The target is the DNA-binding transcriptional regulator BolA from Alphaproteobacteria.

Target sequence: MSTKTQMEELLENAFSPIFMEVRDVSEAHAGHAGARPGEETHFEVDIISATFAGKSRVQSHRLIHEILQPLLRTTVHALALNVKSS

Starting minibinder: QVFVLKGGSPAYRRQMTKILFGVFEMYKEVLEATGSPEKAIQIVLKEARKKIKDPKKMKDITEFLKFLAQ

Backbone model:
């Protein structure tokens, strides 16, 4: 199962989003430190969920990082987030 | 249920996501003001057509609004 798919499942299970877009952008970072050819290492996530209601940007980002820890500890080197409450 | 974009390059999907986030905020505001999902869809589509001429993007916007109104 790809890292992208694992990320989608973790986010869907934790946040039940109304909108979610996970983009593997590793190719745009090829040749930089931390890039590994053929590996999914750099991601962008855009997500809309009621779970983020009343939370600051920092709080929402921390919650997402906590959920994604299994991937951030292993394969994911960089994560860009754009979070909106529904 | 979760709305996801179907297909397109990462660049298209990034651009489209920015558009859909704005559409979402406008839909919520108009829905709150009118109390009618049907009216909110029409008003948001009218506003979107002023800025977006690409039929493919307008189709994605329309599908997202239908998803929100269900």
């Amino acid at each position: 199962m790809s890292t992208k798919t694992q990320m989608e499942e973790l986010l869907e299970n934790a946040f039940s989003p109304i909108f979610m877009e996970v983009r593997d952008v590793s190719e745009a970072h090829a040749g930089h430190a931390g890039a590994r050819p053929g590996e999914e290492t750099h991601f962008e996530v855009d997500i809309i969920s009621a779970t983020f209601a009343g939370k600051s940007r920092v709080q929402s980002h921390r919650l997402i990082h906590e959920i994604l820890q299994p991937l951030l500890r292993t394969t994911v080197h960089a994560l860009a987030l754009n979070v909106k409450s529904s | 249920q979760v709305f996801v974009l179907k297909g397109g390059s990462p660049a298209y999907r990034r651009q489209m996501t920015k558009i859909l986030f704005g559409v979402f905020e406008m839909y919520k505001e108009v829905l709150e003001a009118t109390g009618s999902p049907e009216k909110a869809i029409q008003i948001v589509l009218k506003e979107a057509r002023k800025k977006i001429k690409d039929p493919k993007k307008m189709k994605d916007i329309t599908e997202f609004l239908k998803f929100l109104a269900q």

Every structure and effect described here comes from a computed prediction, not a measurement.

## Trial 1: L5A and F67M

Binder L5, in a loop, grazes target F19 and E21, while F67 in helix 3 rests against target I18. Together the changes are computed to be highly unfavorable, and the starting design remains the reference, the best design so far. The variant cannot be placed reliably on the target. Lost hydrophobic bulk may be responsible, at either position or both.

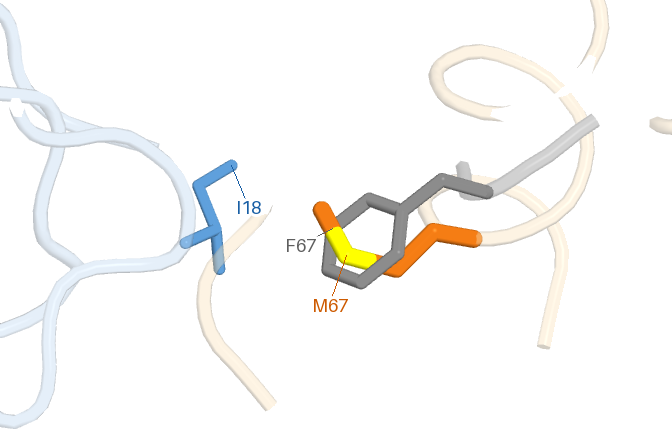
Binder change F67M beside target I18, with the old side chain in gray, the new one in orange and the target residue in blue. Here and below, any dashes link polar atoms that lie close in one sampled model; the description keeps to bonds found in a majority of the models.

## Trial 2: L68E

Binder L68 in helix 3 makes only glancing contact with target I18. With glutamate here, predicted binding is greatly reduced. E68 still grazes I18, and binder V2 gains contact with target M20, so the contacts do not explain the loss. The leucine may help hold the binder's own helices together.

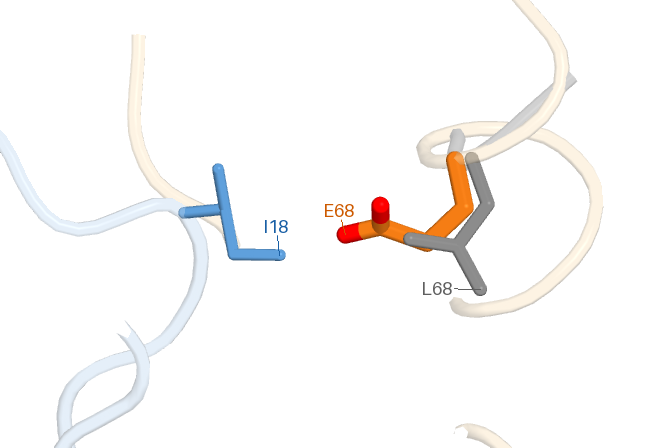
Binder change L68E beside target I18.

## Trial 3: F21Y

In helix 1, binder F21 lies across the target's strands, touching F19, D46, I48, N82 and K84. Tyrosine leaves predicted binding essentially unchanged and is not kept. Y21 retains these contacts and adds hydrogen bonds to the backbone of target I47 and N82. Those bonds may only repay the cost of taking the hydroxyl out of water.

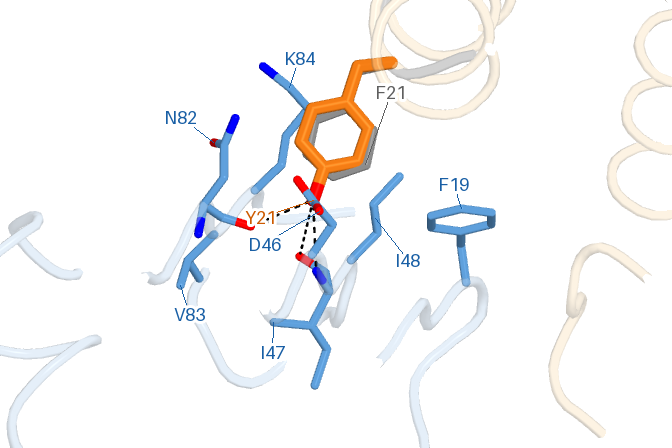
Binder change F21Y among target F19, D46, I47, I48, N82 and K84.

## Trial 4: F21E and F24E

Binder F21 covers the patch around target F19 and I48, and F24, one helical turn along, touches target I18, I48, K84 and S86. The double change comes out far behind in the prediction. No dependable bound arrangement emerges. Two carboxylates are probably poor substitutes for rings on a partly hydrophobic surface, especially near target D46, though this trial cannot apportion the loss.

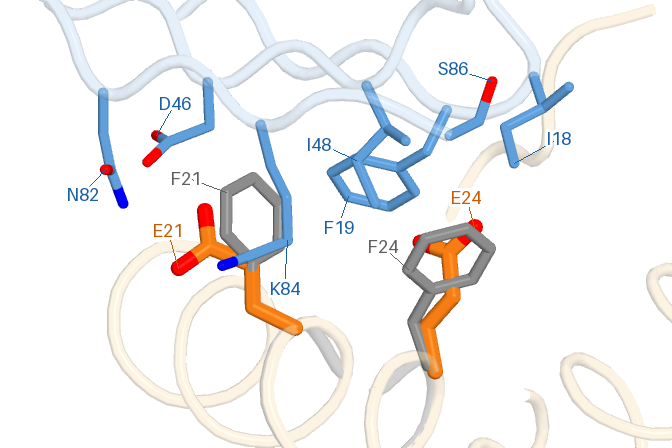
Binder changes F21E and F24E, laid onto the reference pose, with target I18, F19, D46, I48, N82, K84 and S86.

## Trial 5: E25M

Binder E25 in helix 1 lies against target K84 and forms a salt bridge with it. The change is computed to be roughly neutral, and the reference stands. M25 keeps the contact without the charge pairing, which suggests that this salt bridge contributes little or that nonpolar contact can replace it.

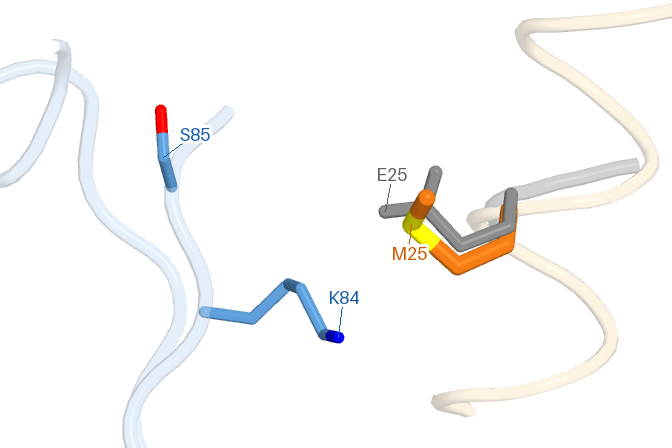
Binder change E25M near target K84 and S85.

## Trial 6: F21N

Asparagine replaces the binder ring that spans target F19, D46, I48, N82 and K84. The variant is predicted to bind more weakly. Of that set, N21 reaches only K84. Binder E25 also stops packing against target K84, while binder L5 gains contact with target E21. A short polar side chain seems unable to cover the area that phenylalanine or tyrosine does.

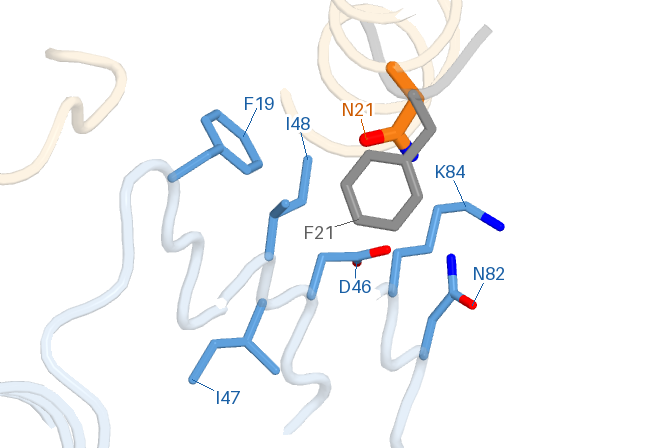
Binder change F21N among target F19, D46, I48, N82 and K84.

## Trial 7: L20Y and E25Q

Both changes are in binder helix 1, where L20 touches target F19 and E25 pairs with target K84. Predicted binding is sharply reduced. Y20 still meets F19, and Q25 holds K84 through a hydrogen bond instead of a salt bridge. Since E25M loses the same charge without penalty, crowding by the larger, more polar Y20 is the likelier cause, although it is not tested alone.

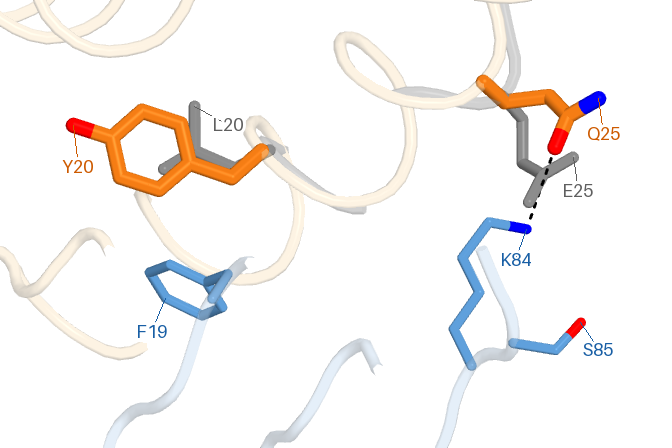
Binder changes L20Y and E25Q with target F19, K84 and S85.

## Trial 8: F67Y

The ring of binder F67 in helix 3 sits against target I18. Tyrosine comes out about level in the prediction and is not carried forward. Y67 keeps the packing and adds a hydrogen bond to the I18 backbone, and binder V2 picks up target M20. As at binder position 21, the hydroxyl appears to fit without offering a net advantage.

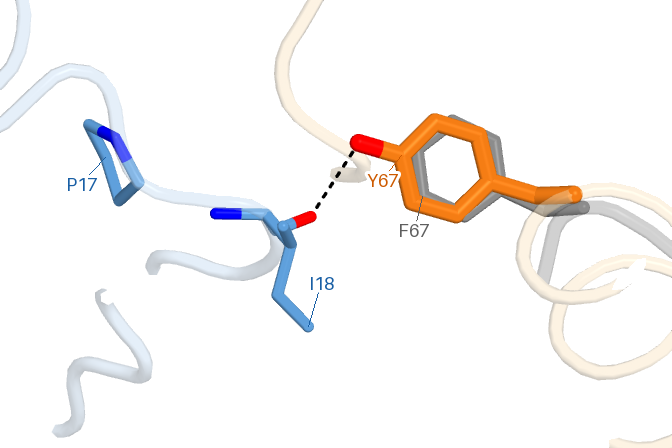
Binder change F67Y beside target P17 and I18.

## Trial 9: T17R

Binder T17 faces target F19 and D46 from helix 1. The arginine variant is predicted to bind far more weakly. Its position on the target is too uncertain to assign contacts. Although arginine could in principle pair with D46, it is probably too large for this space.

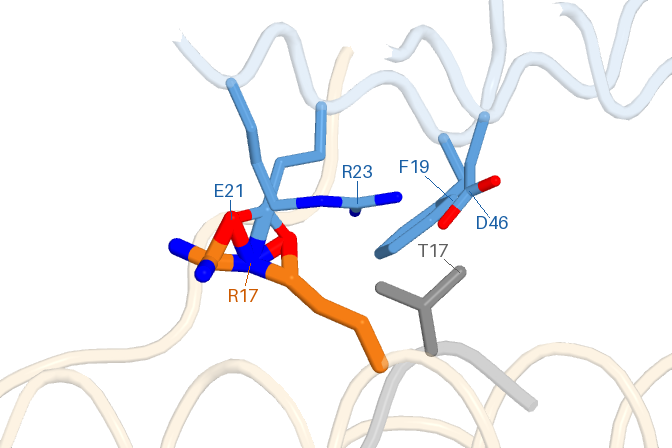
Binder change T17R with target F19, E21, R23 and D46.

## Trial 10: L5A and P10F

Binder L5 brushes target F19 and E21, and P10, early in helix 1, brushes target R23. This pair is computed to be strongly unfavorable. The binder finds no well-defined placement. Both variants containing L5A behave this way, hinting that the leucine supports the binder's loop, but each carries a second change that could be responsible.

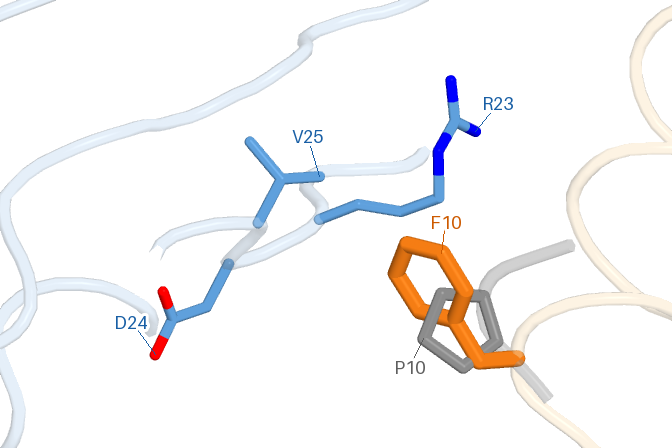
Binder change P10F near target R23, D24 and V25.

## Trial 11: V4R

V4, in the binder's N-terminal loop, has only marginal contact with target M20. Predicted binding is improved, and the V4R variant becomes the reference. R4 reaches a target helix, lying against E8 and forming salt bridges with E8 and E12, while binder V2 gains contact with target M20. The benefit likely comes from a long, positive side chain engaging acidic residues beyond valine's reach.

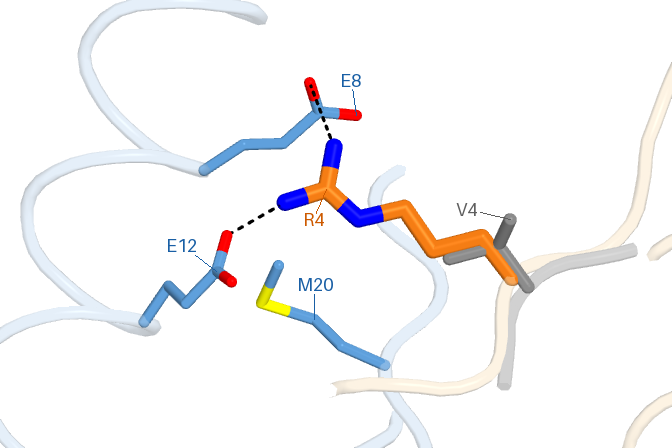
Binder change V4R with target E8, E12 and M20.

## Trial 12: V2R and F21M

Binder V2 in the loop touches target P17, F19 and M20, while F21 in helix 1 covers target F19, D46, I48, N82 and K84. The pair comes out ahead in the prediction, and both changes join V4R in the reference.

R2 keeps valine's partners and adds packing with target I18, a salt bridge to E12 and a hydrogen bond to the M20 backbone. M21 touches the same residues as the ring did. Elsewhere, binder T17 gains target E21, binder F24 gains target S85, and binder K28 hydrogen bonds to the S85 backbone. In exchange, binder R4 loses target E8, and binder F3 loses its backbone hydrogen bond to target M20. The arginine's reach or a better seating of helix 1 around the flexible methionine could explain the gain; neither change is isolated here.

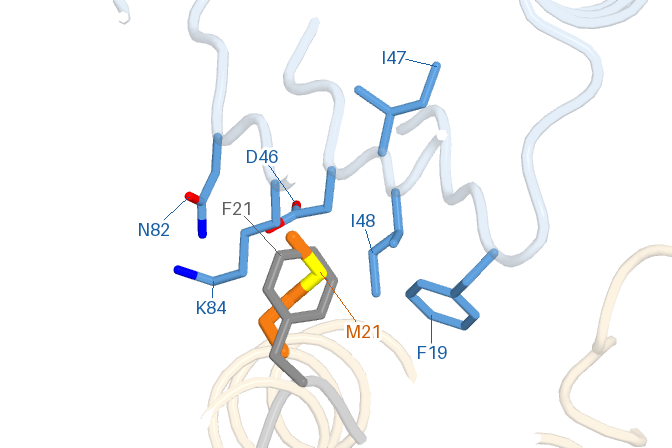
Binder change F21M among target F19, D46, I48, N82 and K84.

## Trial 13: R2M

Binder R2 lies along target P17 through M20, bonding to the M20 backbone and pairing with E12. With methionine, predicted binding is about the same, so the reference keeps R2. M2 packs against all of those residues without the polar bonds, and binder R4 takes up a salt bridge with E12. Length may matter more than charge at position 2, or R4 may be compensating.

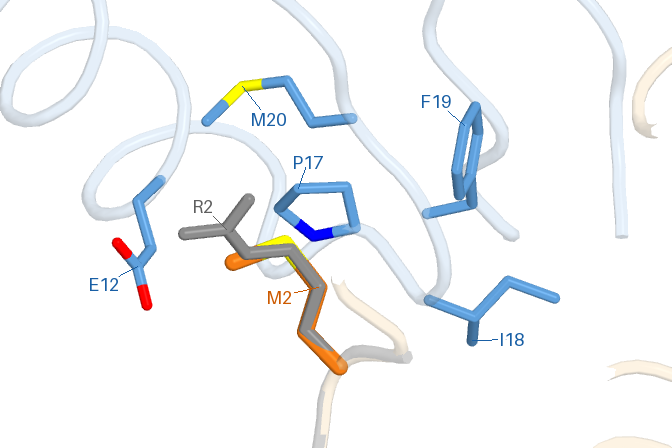
Binder change R2M with target E12, P17, I18, F19 and M20.

## Trial 14: Q15E and T17S

In binder helix 1, Q15 has no persistent partner on the target, while T17 touches target F19, E21 and D46. The changes are computed to make little difference and are not kept. E15 also stays out of contact. S17 still packs against F19 and E21 and hydrogen bonds to target R23 and D46, and binder L5 gains contact with target E21. Set beside T17R, this suggests that position 17 suits a small side chain.

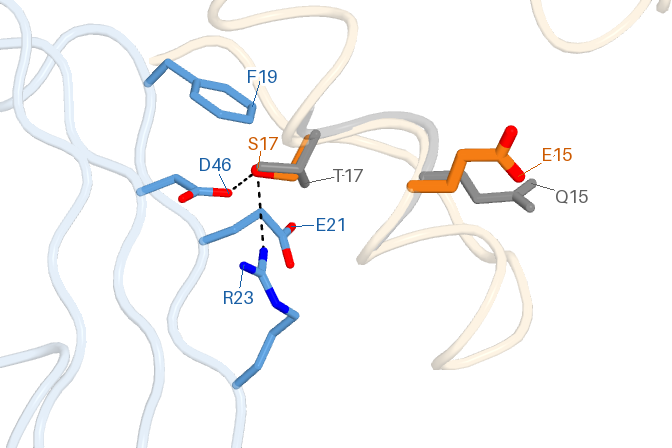
Binder changes T17S and Q15E with target F19, E21, R23 and D46.

## Trial 15: F24E

In the reference, binder F24 in helix 1 rests on target I48, K84, S85 and S86. Glutamate here is predicted to bind much more weakly. No reliable complex is obtained, even with target K84 available as a charge partner. The site probably needs nonpolar coverage, and this change alone may have been enough to cause the loss in trial 4.

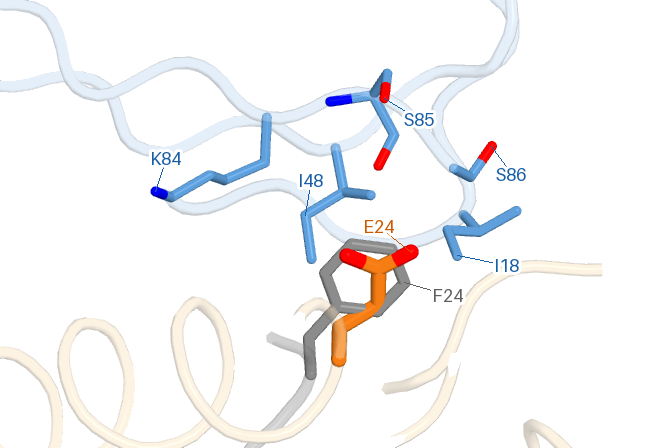
Binder change F24E with target I18, I48, K84, S85 and S86.

## Trial 16: K18T and F67Q

Binder K18 in helix 1 forms a salt bridge with target D46, close to the like charge of target R23, and F67 in helix 3 covers target I18. The variant comes out behind in the prediction. T18 makes no lasting contact, and Q67 only skims I18. Binder F24 gains target I18 and binder E25 pairs with target K84, but binder T17 loses target E21. The missing D46 salt bridge, the missing ring or both may account for the decline.

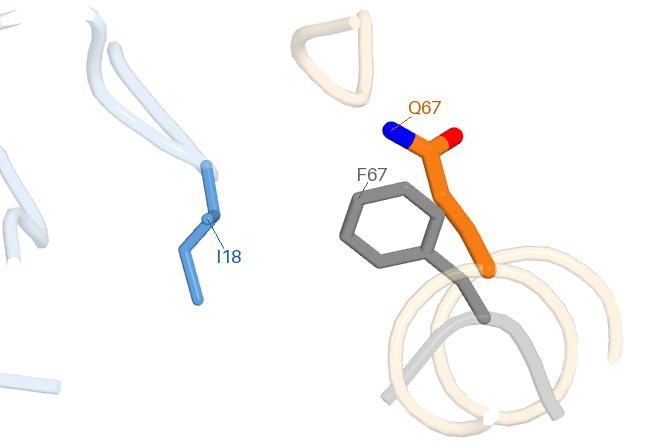
Binder change F67Q beside target I18.

## Final design

The best design is the reference from trial 12, carrying V2R, V4R and F21M. It is predicted to bind far more tightly than the starting design, and its interface is modelled with confidence.

Final sequence: QRFRLKGGSPAYRRQMTKILMGVFEMYKEVLEATGSPEKAIQIVLKEARKKIKDPKKMKDITEFLKFLAQ

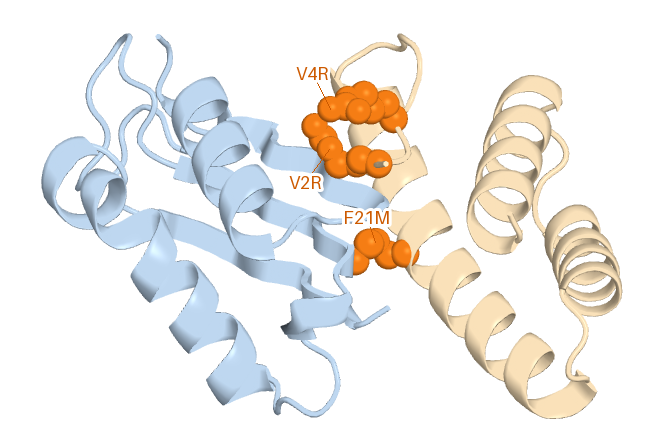
The whole final complex, with the target in pale blue, the binder in pale orange and the side chains changed by V2R, V4R and F21M as orange spheres.

## What the predictions favor

The predictions favor a binder that covers target I18, F19 and I48 with hydrophobic side chains. Binder F3, L20, M21 and F64 gather around F19, M21 and F24 cover I48, and F67 covers I18. Position 21 suits a large, mostly nonpolar residue such as methionine, phenylalanine or tyrosine. Position 24 favors phenylalanine over glutamate, position 67 accepts phenylalanine or tyrosine, and position 17 is best kept small, as threonine or serine.

Around this core, the predictions favor long side chains in the binder's N-terminal loop, with an arginine at position 2 or 4 reaching target E12. In the final model R2 fills that role, and R4 has no steady target contact. Binder R13, R14 and K18 pair with target E21, E44 and D46, respectively, though none is tested alone. The charge at binder position 25 appears dispensable, and extra hydrogen bonds from tyrosine bring no evident gain.

The changes to avoid in the binder are a short polar residue at 21, glutamate at 24 or 68, and arginine at 17. L5A, L20Y and non-aromatic replacements of F67 are also suspect, on the weaker evidence of paired changes. Light contact with the target, as at binder L68, does not mean that a position can be changed without a predicted cost.